The starting design was a 68-residue minibinder with two helices, modelled against a CBS domain-containing protein from Alphaproteobacteria.

Target sequence: MSRDVEFIEAHASAQDAAILMGEIEVGALPVGTAERLDGIVTDRDLLYRVVARGRDPSTVSVKEVASRPVLTCGPEDTLRVAMDLMIANYVRRLPVVDGAGAVVGWLTLADISRHLLVEDAALQSVLQALTEGSEGP

Starting binder: SEAARLKARLDEALRRLEEVEAQIRRSSSFVEKVELGDREFEIVAEIYDLFQRLEAAVERELRERAAQ

Computed backbone of the complex, before any changes:
Amino acid sequence: MSRDVEFIEAHASAQDAAILMGEIEVGALPVGTAERLDGIVTDRDLLYRVVARGRDPSTVSVKEVASRPVLTCGPEDTLRVAMDLMIANYVRRLPVVDGAGAVVGWLTLADISRHLLVEDAALQSVLQALTEGSEGP
Amino acid sequence: SEAARLKARLDEALRRLEEVEAQIRRSSSFVEKVELGDREFEIVAEIYDLFQRLEAAVERELRERAAQ
Repeated sequence: MSRDVEFIEAHASAQDAAILMGEIEVGALPVGTAERLDGIVTDRDLLYRVVARGRDPSTVSVKEVASRPVLTCGPEDTLRVAMDLMIANYVRRLPVVDGAGAVVGWLTLADISRHLLVEDAALQSVLQALTEGSEGP
Repeated sequence: SEAARLKARLDEALRRLEEVEAQIRRSSSFVEKVELGDREFEIVAEIYDLFQRLEAAVERELRERAAQ
């Protein structure tokens, strides 16, 4: 989870969003402020809603192309809830938003998938027994 | 065993995920990054499916061992 979250304003251009994504090497940006998350804009949004539509990215606002409603999870949500939400909605990043509406971090799809294997202690114990067992190759 | 085979497939998928993520970091092409991101999503969806199937296989094994 990343605590250093960079936002883009809703009125910024799609071109500004693409530039920022490139500069900080991310495929998605939260739209709004740390106190209020207005949406998410992704490199897929830019490709399909601006480039594929033949639109000039300097004239298209982030607000117009951002994904809505905003998909978020709370800090108490399980990784499985987060994974279900991300797969169902085809998103690779999920903002973590507290009860006050503040963005406290990000989850990435890849990080969640890796953590599922580590977090399930009962599964790990049985896997150990099954893979160590007296079963031959 | 089914659980062992599913675990091996899961580990292989995790290695493929790492490779795709490295490719994304190296890429300087916007279109390529989006295409690789689509592939990354497909691999993670595969990982999640394998994880759920592995859990089911492990649960069956636990139940069988408890019944002995």

The binder's second helix made most of the interface. At one end, its Phe30 and Val34 lay against target Asp43 and Leu47, and its Asp38 paired with target Arg44. In the middle, binder Phe41, Val44, Tyr48 and Phe51 covered a largely hydrophobic surface that included target Met83, Ile87, Leu109 and Leu116. Farther along, binder Leu54 and Val58 met target Leu123 and Leu127. The first helix made contact through Lys7 and Leu14.

All structures and outcomes here were computed, and none was measured experimentally.

## Mutant 1: p.Ile47Gly

Binder Ile47, in the second helix, had no stable contact with the target. For binding, p.Ile47Gly was predicted to be beneficial. The glycine only grazed target Leu117, but contacts appeared elsewhere, between binder Leu14, Val34 and Val44 and target Val118, Arg44 and Ser113, respectively. Glycine usually costs helix stability, but removing bulk here may have let the binder settle closer. This mutant became the reference.

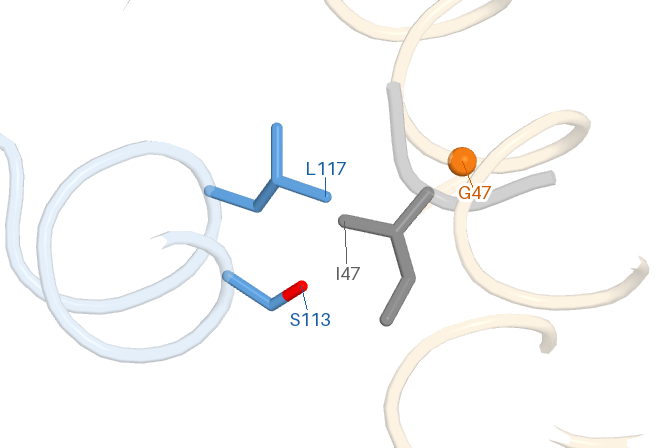
The p.Ile47Gly swap, with the old residue in gray, the new one in orange, and target Ser113 and Leu117 in blue. Here and below, any dashes link polar atoms that lie close in one sampled model; some don't hold up in repeat predictions, and the text doesn't count them.

## Mutant 2: p.Tyr48Ala

Binder Tyr48 rested against target Met83, Asp84, Ile87 and Leu116 and hydrogen-bonded to Asp84. Within the binder, the p.Tyr48Ala change greatly decreased predicted affinity. Alanine reached only Met83, so the likely cost was the loss of both broad ring packing and the hydrogen bond.

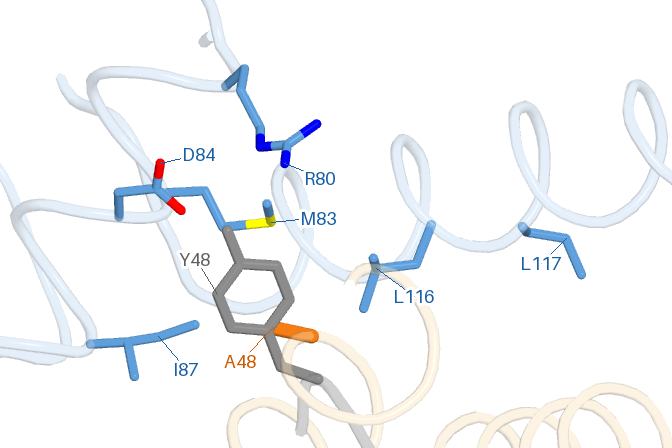
The p.Tyr48Ala swap among target Met83, Asp84, Ile87 and Leu116.

## Mutant 3: p.Tyr48Ile

The same tyrosine, with its bond to target Asp84, was next replaced by isoleucine. The effect of p.Tyr48Ile on modelled binding was strongly detrimental. No reliable pose emerged, leaving no new contacts to read. Hydrophobicity alone was apparently insufficient, perhaps because isoleucine lacks the ring's reach and polar group.

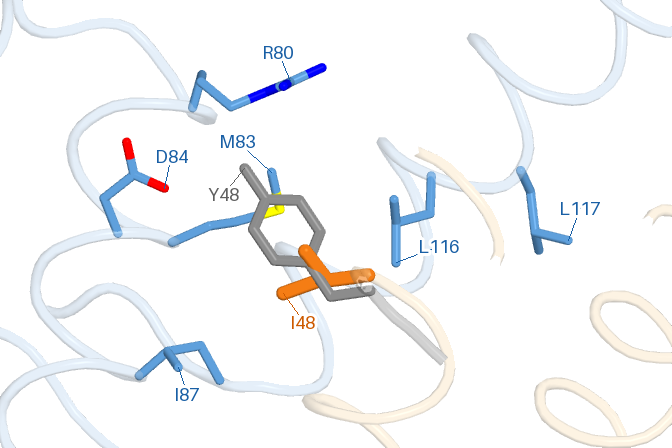
The p.Tyr48Ile site, with target Met83, Asp84, Ile87 and Leu116.

## Mutant 4: p.Phe51Tyr

One turn along the helix, binder Phe51 touched target Leu116, Leu117 and Leu123. The p.Phe51Tyr swap appeared to have essentially no effect on predicted binding. Tyrosine kept those contacts and added hydrogen bonds to target Arg80 and Asp120. These bonds may only have repaid the cost of taking polar groups out of water. The reference kept phenylalanine.

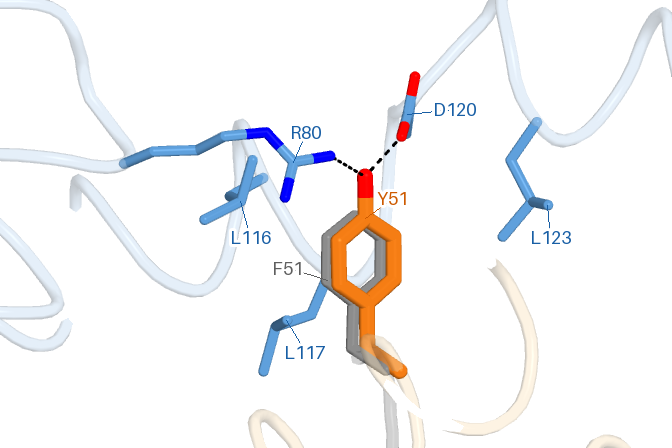
The p.Phe51Tyr swap beside target Arg80, Leu116, Leu117, Asp120 and Leu123.

## Mutant 5: p.Phe51Asp

Here the ring of binder Phe51, among those target leucines, gave way to a short acid. For binding, p.Phe51Asp was predicted to be harmful. Aspartate formed a salt bridge with target Arg80 and still touched Leu117, but lost Leu116 and Leu123. Together with the tyrosine result, this suggested that covering the leucines mattered more than gaining a polar partner.

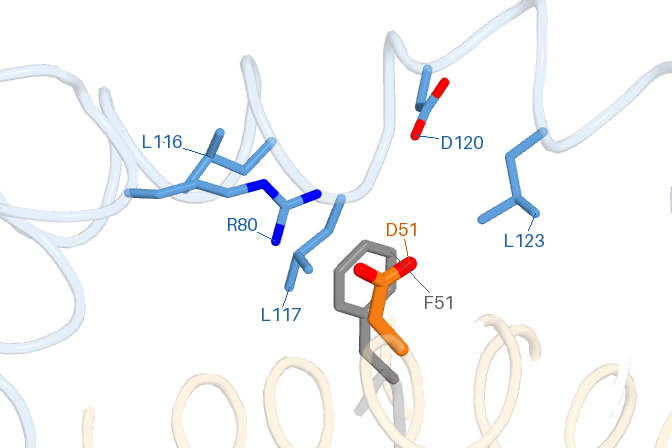
The p.Phe51Asp swap near target Arg80, Leu116, Leu117 and Leu123.

## Mutant 6: p.Glu21Met

Binder Glu21, in the first helix, just brushed target Ala110. The p.Glu21Met change did not appreciably alter the binder's computed affinity. Methionine sat more fully against Ala110, while binder Ala45 lost contact with target Ile87. The added packing was probably too peripheral to matter, and the swap was not kept.

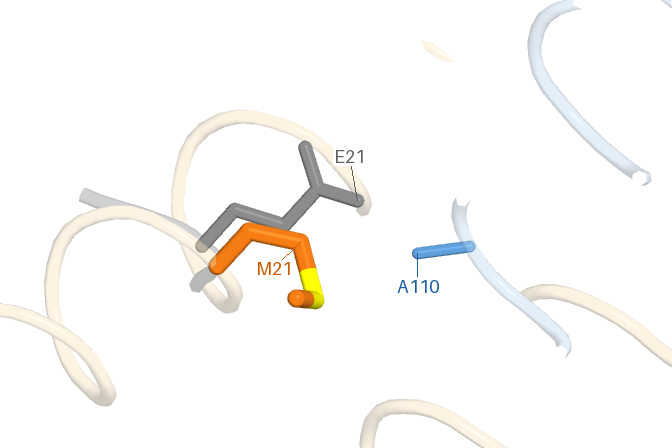
The p.Glu21Met swap next to target Ala110.

## Mutant 7: p.Val34Tyr

Binder Val34, early in the second helix, nestled against target Asp43, Arg44 and Leu47. The predicted effect of p.Val34Tyr on binding was detrimental. Tyrosine touched the same residues, but binder Phe30 came away from target Leu46 and Leu47, and binder Glu40 lost its salt bridge to target Arg92. The larger side chain probably propped this end of the helix off the surface.

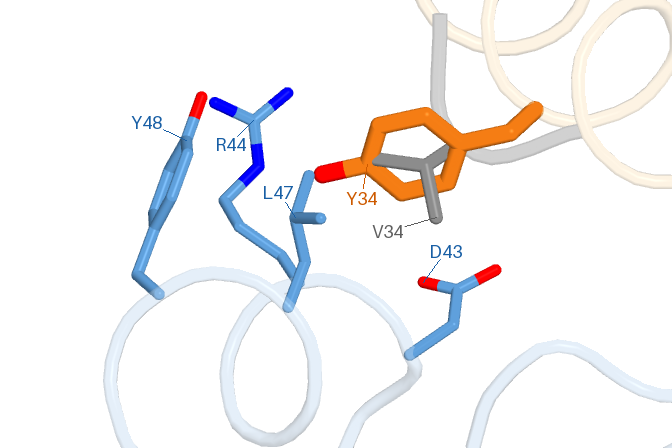
The p.Val34Tyr swap with the target's Asp43, Arg44, Leu47 and Tyr48.

## Mutant 8: p.Leu14Val

From the first helix, binder Leu14 reached target Leu117 and Val118. In the model, p.Leu14Val appeared to leave binding about the same. The shorter valine retained only Val118, suggesting that this position's contact with Leu117 was dispensable. The reference stayed as it was.

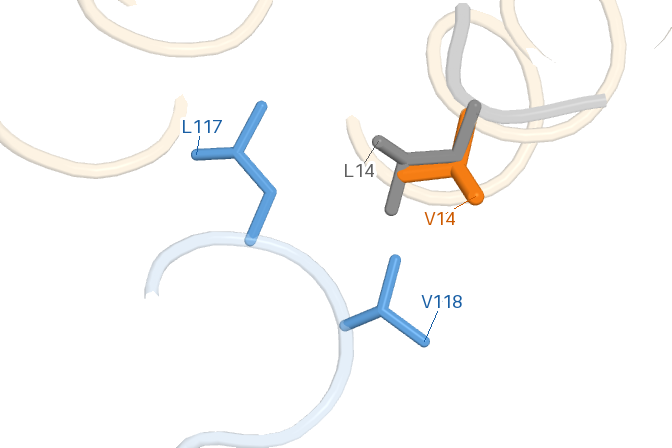
The p.Leu14Val swap facing target Leu117 and Val118.

## Mutant 9: p.Glu40Lys

Binder Glu40, in the second helix, formed a salt bridge with target Arg92. For binding, p.Glu40Lys was predicted to be very harmful. Lysine lay against target Ala110 instead, and binder Phe30 lost target Leu46. A new bridge between binder Glu21 and target Arg114 did not compensate. The likely cause was the charge reversal, which replaced the arginine's partner with another positive group.

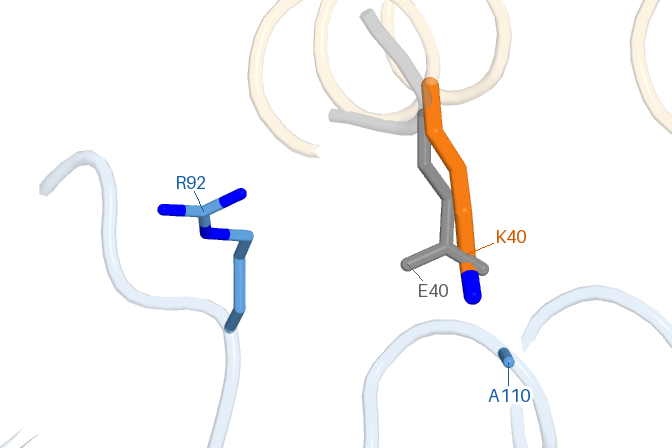
The p.Glu40Lys swap near target Arg92 and Ala110.

## Mutant 10: p.Val34Lys

Lysine was also tried in place of binder Val34, against target Asp43, Arg44 and Leu47. The p.Val34Lys change decreased the binder's expected affinity. Lysine packed only against Arg44 and put its charge close to both that residue and target Arg92. Binder Phe30 and Glu40 lost the same contacts as with tyrosine, so excess size may have been the shared problem, with repulsion added here.

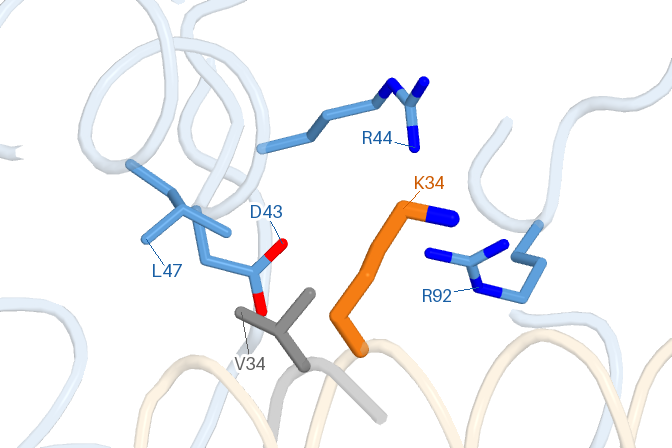
The p.Val34Lys swap among target Asp43, Arg44, Leu47 and Arg92.

## Mutant 11: p.Val34Gln and p.Glu55Lys

This mutant changed binder Val34, beside target Asp43, Arg44 and Leu47, and binder Glu55, which paired with target Arg80 while lying near the like-charged Asp120. The joint effect on predicted binding was strongly detrimental. The binder could not be placed with confidence. Crowding at position 34 and a broken salt bridge at 55 were both plausible, but neither swap was tested alone.

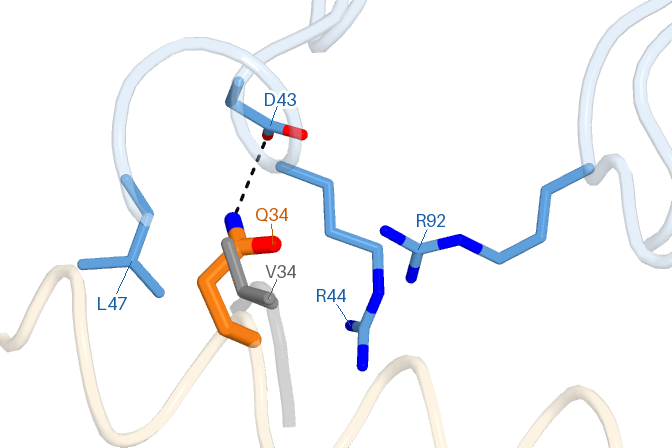
The p.Val34Gln site, with target Asp43, Arg44, Leu47 and Arg92.

## Mutant 12: p.Leu54Ala

Binder Leu54, later in the second helix, leaned on target Leu127. The p.Leu54Ala swap appeared to make little difference to computed binding. Alanine made no lasting contact, which suggested that the leucine had contributed little. The swap was not carried forward.

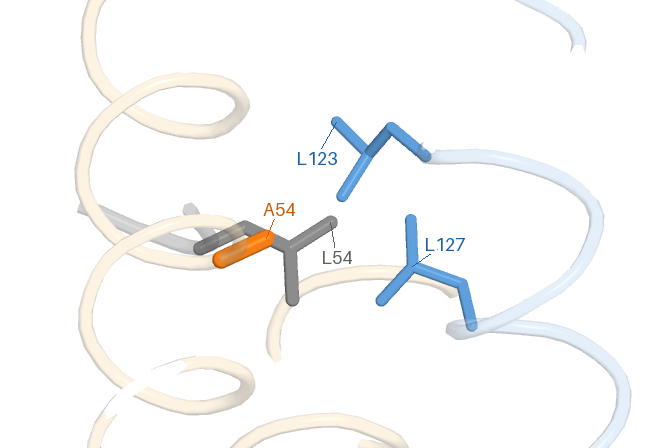
The p.Leu54Ala swap beside target Leu123 and Leu127.

## Mutant 13: p.Tyr48Trp

Binder Tyr48, against target Met83, Asp84, Ile87 and Leu116, was now replaced by tryptophan. For binding, p.Tyr48Trp was predicted to be beneficial. Tryptophan still hydrogen-bonded to Asp84, kept the hydrophobic contacts and extended to target Arg80 and Leu117. Given the alanine and isoleucine results, the site seemed to suit a broad aromatic ring carrying a hydrogen-bond donor. The new reference held both Gly47 and Trp48.

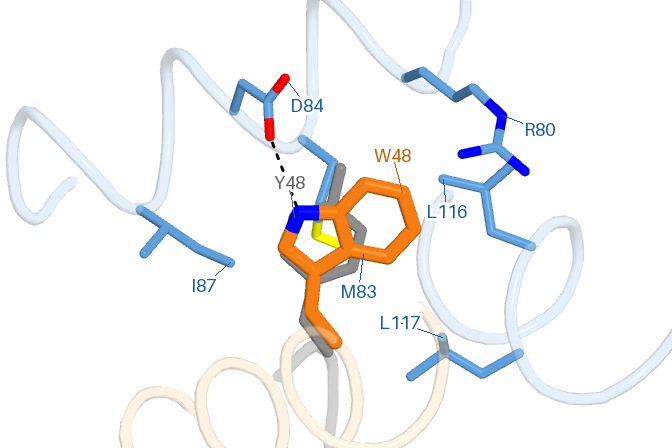
The p.Tyr48Trp swap among target Arg80, Met83, Asp84, Ile87, Leu116 and Leu117.

## Mutant 14: p.Phe41Glu and p.Trp48Phe

Binder Phe41 lay against target Ile87, Tyr90, Arg92 and Leu109, while binder Trp48 filled the adjoining site and bonded to target Asp84. Together, p.Phe41Glu and p.Trp48Phe sharply decreased predicted affinity. There was no trustworthy pose to inspect. Glutamate may have brought charge into a mostly hydrophobic site, and phenylalanine could not donate the hydrogen bond, but their shares of the loss could not be separated.

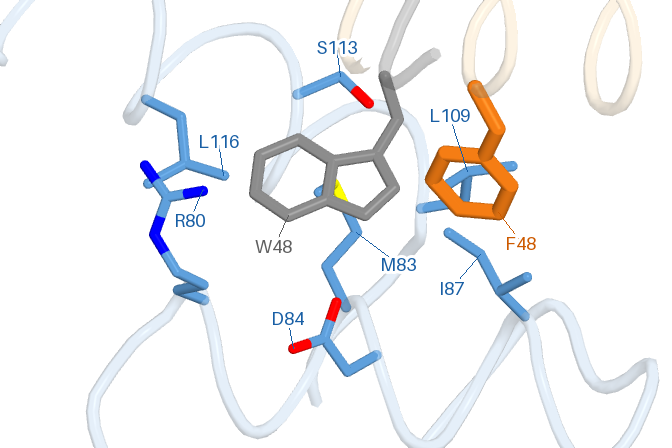
The p.Trp48Phe site, with target Met83, Asp84, Ile87 and Leu116.

## Mutant 15: p.Leu14Val and p.Leu54Thr

Binder Leu14 touched target Leu117 and Val118, and binder Leu54 touched target Leu127. The combined effect of p.Leu14Val and p.Leu54Thr on modelled binding was favorable. Valine kept Val118, threonine kept Leu127, and binder Arg65 gained a hydrogen bond to the backbone of target Leu130, while binder Trp48 lost Leu117. A small shift in seating may have been responsible. The valine swap had been neutral in an earlier reference, but threonine was never tried alone, so the credit belonged to the pair. Both entered the reference.

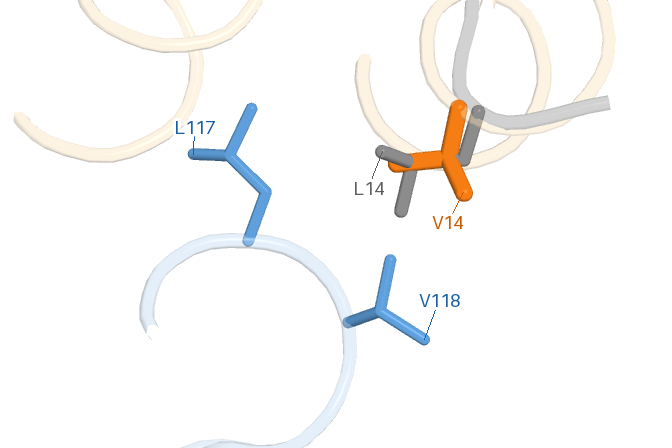
The p.Leu14Val swap alongside target Leu117 and Val118.

## Mutant 16: p.Leu10Ile

Binder Leu10, in the first helix, made only glancing contact with target Leu117. In the prediction, p.Leu10Ile appeared to impair binding. Isoleucine touched Leu117 just as lightly, so the contacts did not explain the result. Its branching near the backbone may have suited the helix less well.

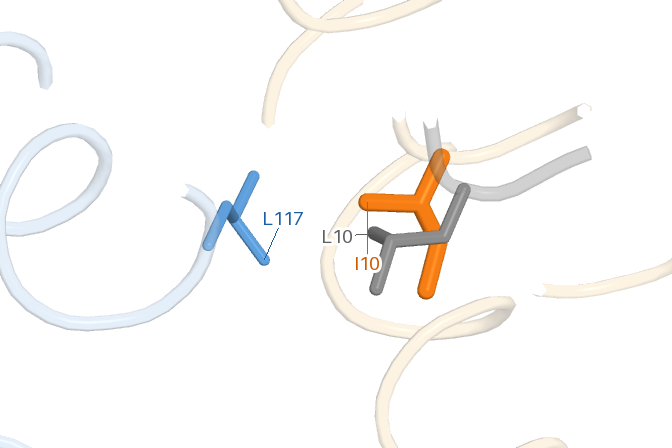
The p.Leu10Ile swap near target Leu117.

## Mutant 17: p.Phe51Asp and p.Val58Ile

Binder Phe51 now contacted target Leu117, Asp120 and Leu123, and binder Val58 met target Val126, Leu127 and Leu130. For binding, p.Phe51Asp with p.Val58Ile was predicted to be very harmful. No dependable pose was found. The aspartate had been unfavorable alone in an earlier reference and probably contributed again, while the role of isoleucine remained unknown.

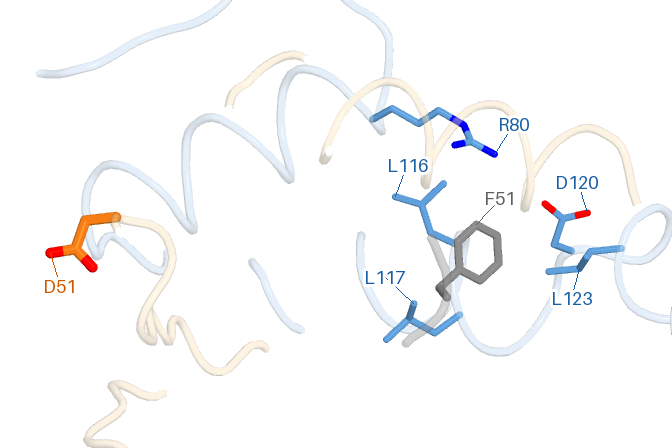
The p.Phe51Asp swap laid onto the earlier design's pose, with target Arg80, Leu117, Asp120 and Leu123.

## The resulting design

The best design overall was mutant 15, carrying p.Leu14Val, p.Ile47Gly, p.Tyr48Trp and p.Leu54Thr. Its interface was modelled with confidence, and its predicted binding was far better than that of the starting design.

Final binder: SEAARLKARLDEAVRRLEEVEAQIRRSSSFVEKVELGDREFEIVAEGWDLFQRTEAAVERELRERAAQ

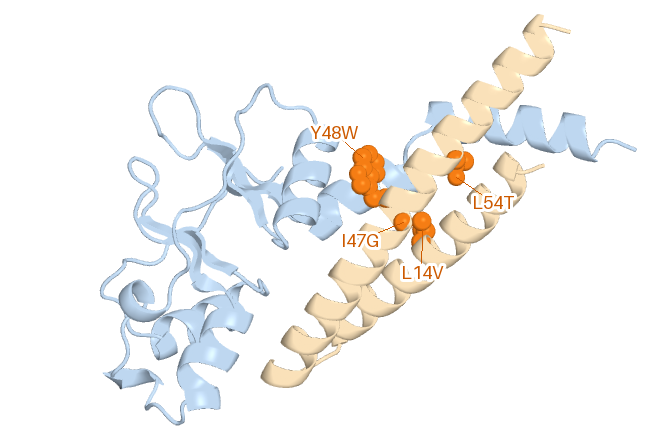
The whole final complex, with the target in pale blue, the binder in pale orange and the side chains that differ from the start as orange spheres.

## What this target wanted

The predictions favored a long binder helix with aromatic side chains at the center of its contact face. Position 48 did best with a large ring able to hydrogen-bond to target Asp84, with tryptophan ahead of tyrosine. Position 51 accepted phenylalanine or tyrosine against the target's leucines. Binder Phe30, Phe41 and Val58 extended the hydrophobic face, although none was changed alone.

Around this center, the favored designs kept binder Asp38, Glu40 and Glu55 opposite target Arg44, Arg92 and Arg80, respectively, with the clearest evidence for an acid at 40. They also had a compact valine at 34, glycine at 47, and valine at 14 together with threonine at 54.

The predictions argued against alanine or isoleucine at 48, aspartate at 51, a positive charge at 40, bulky or basic residues at 34, and isoleucine at 10. Extra contacts did not reliably help, and a new salt bridge did not make up for lost aromatic packing.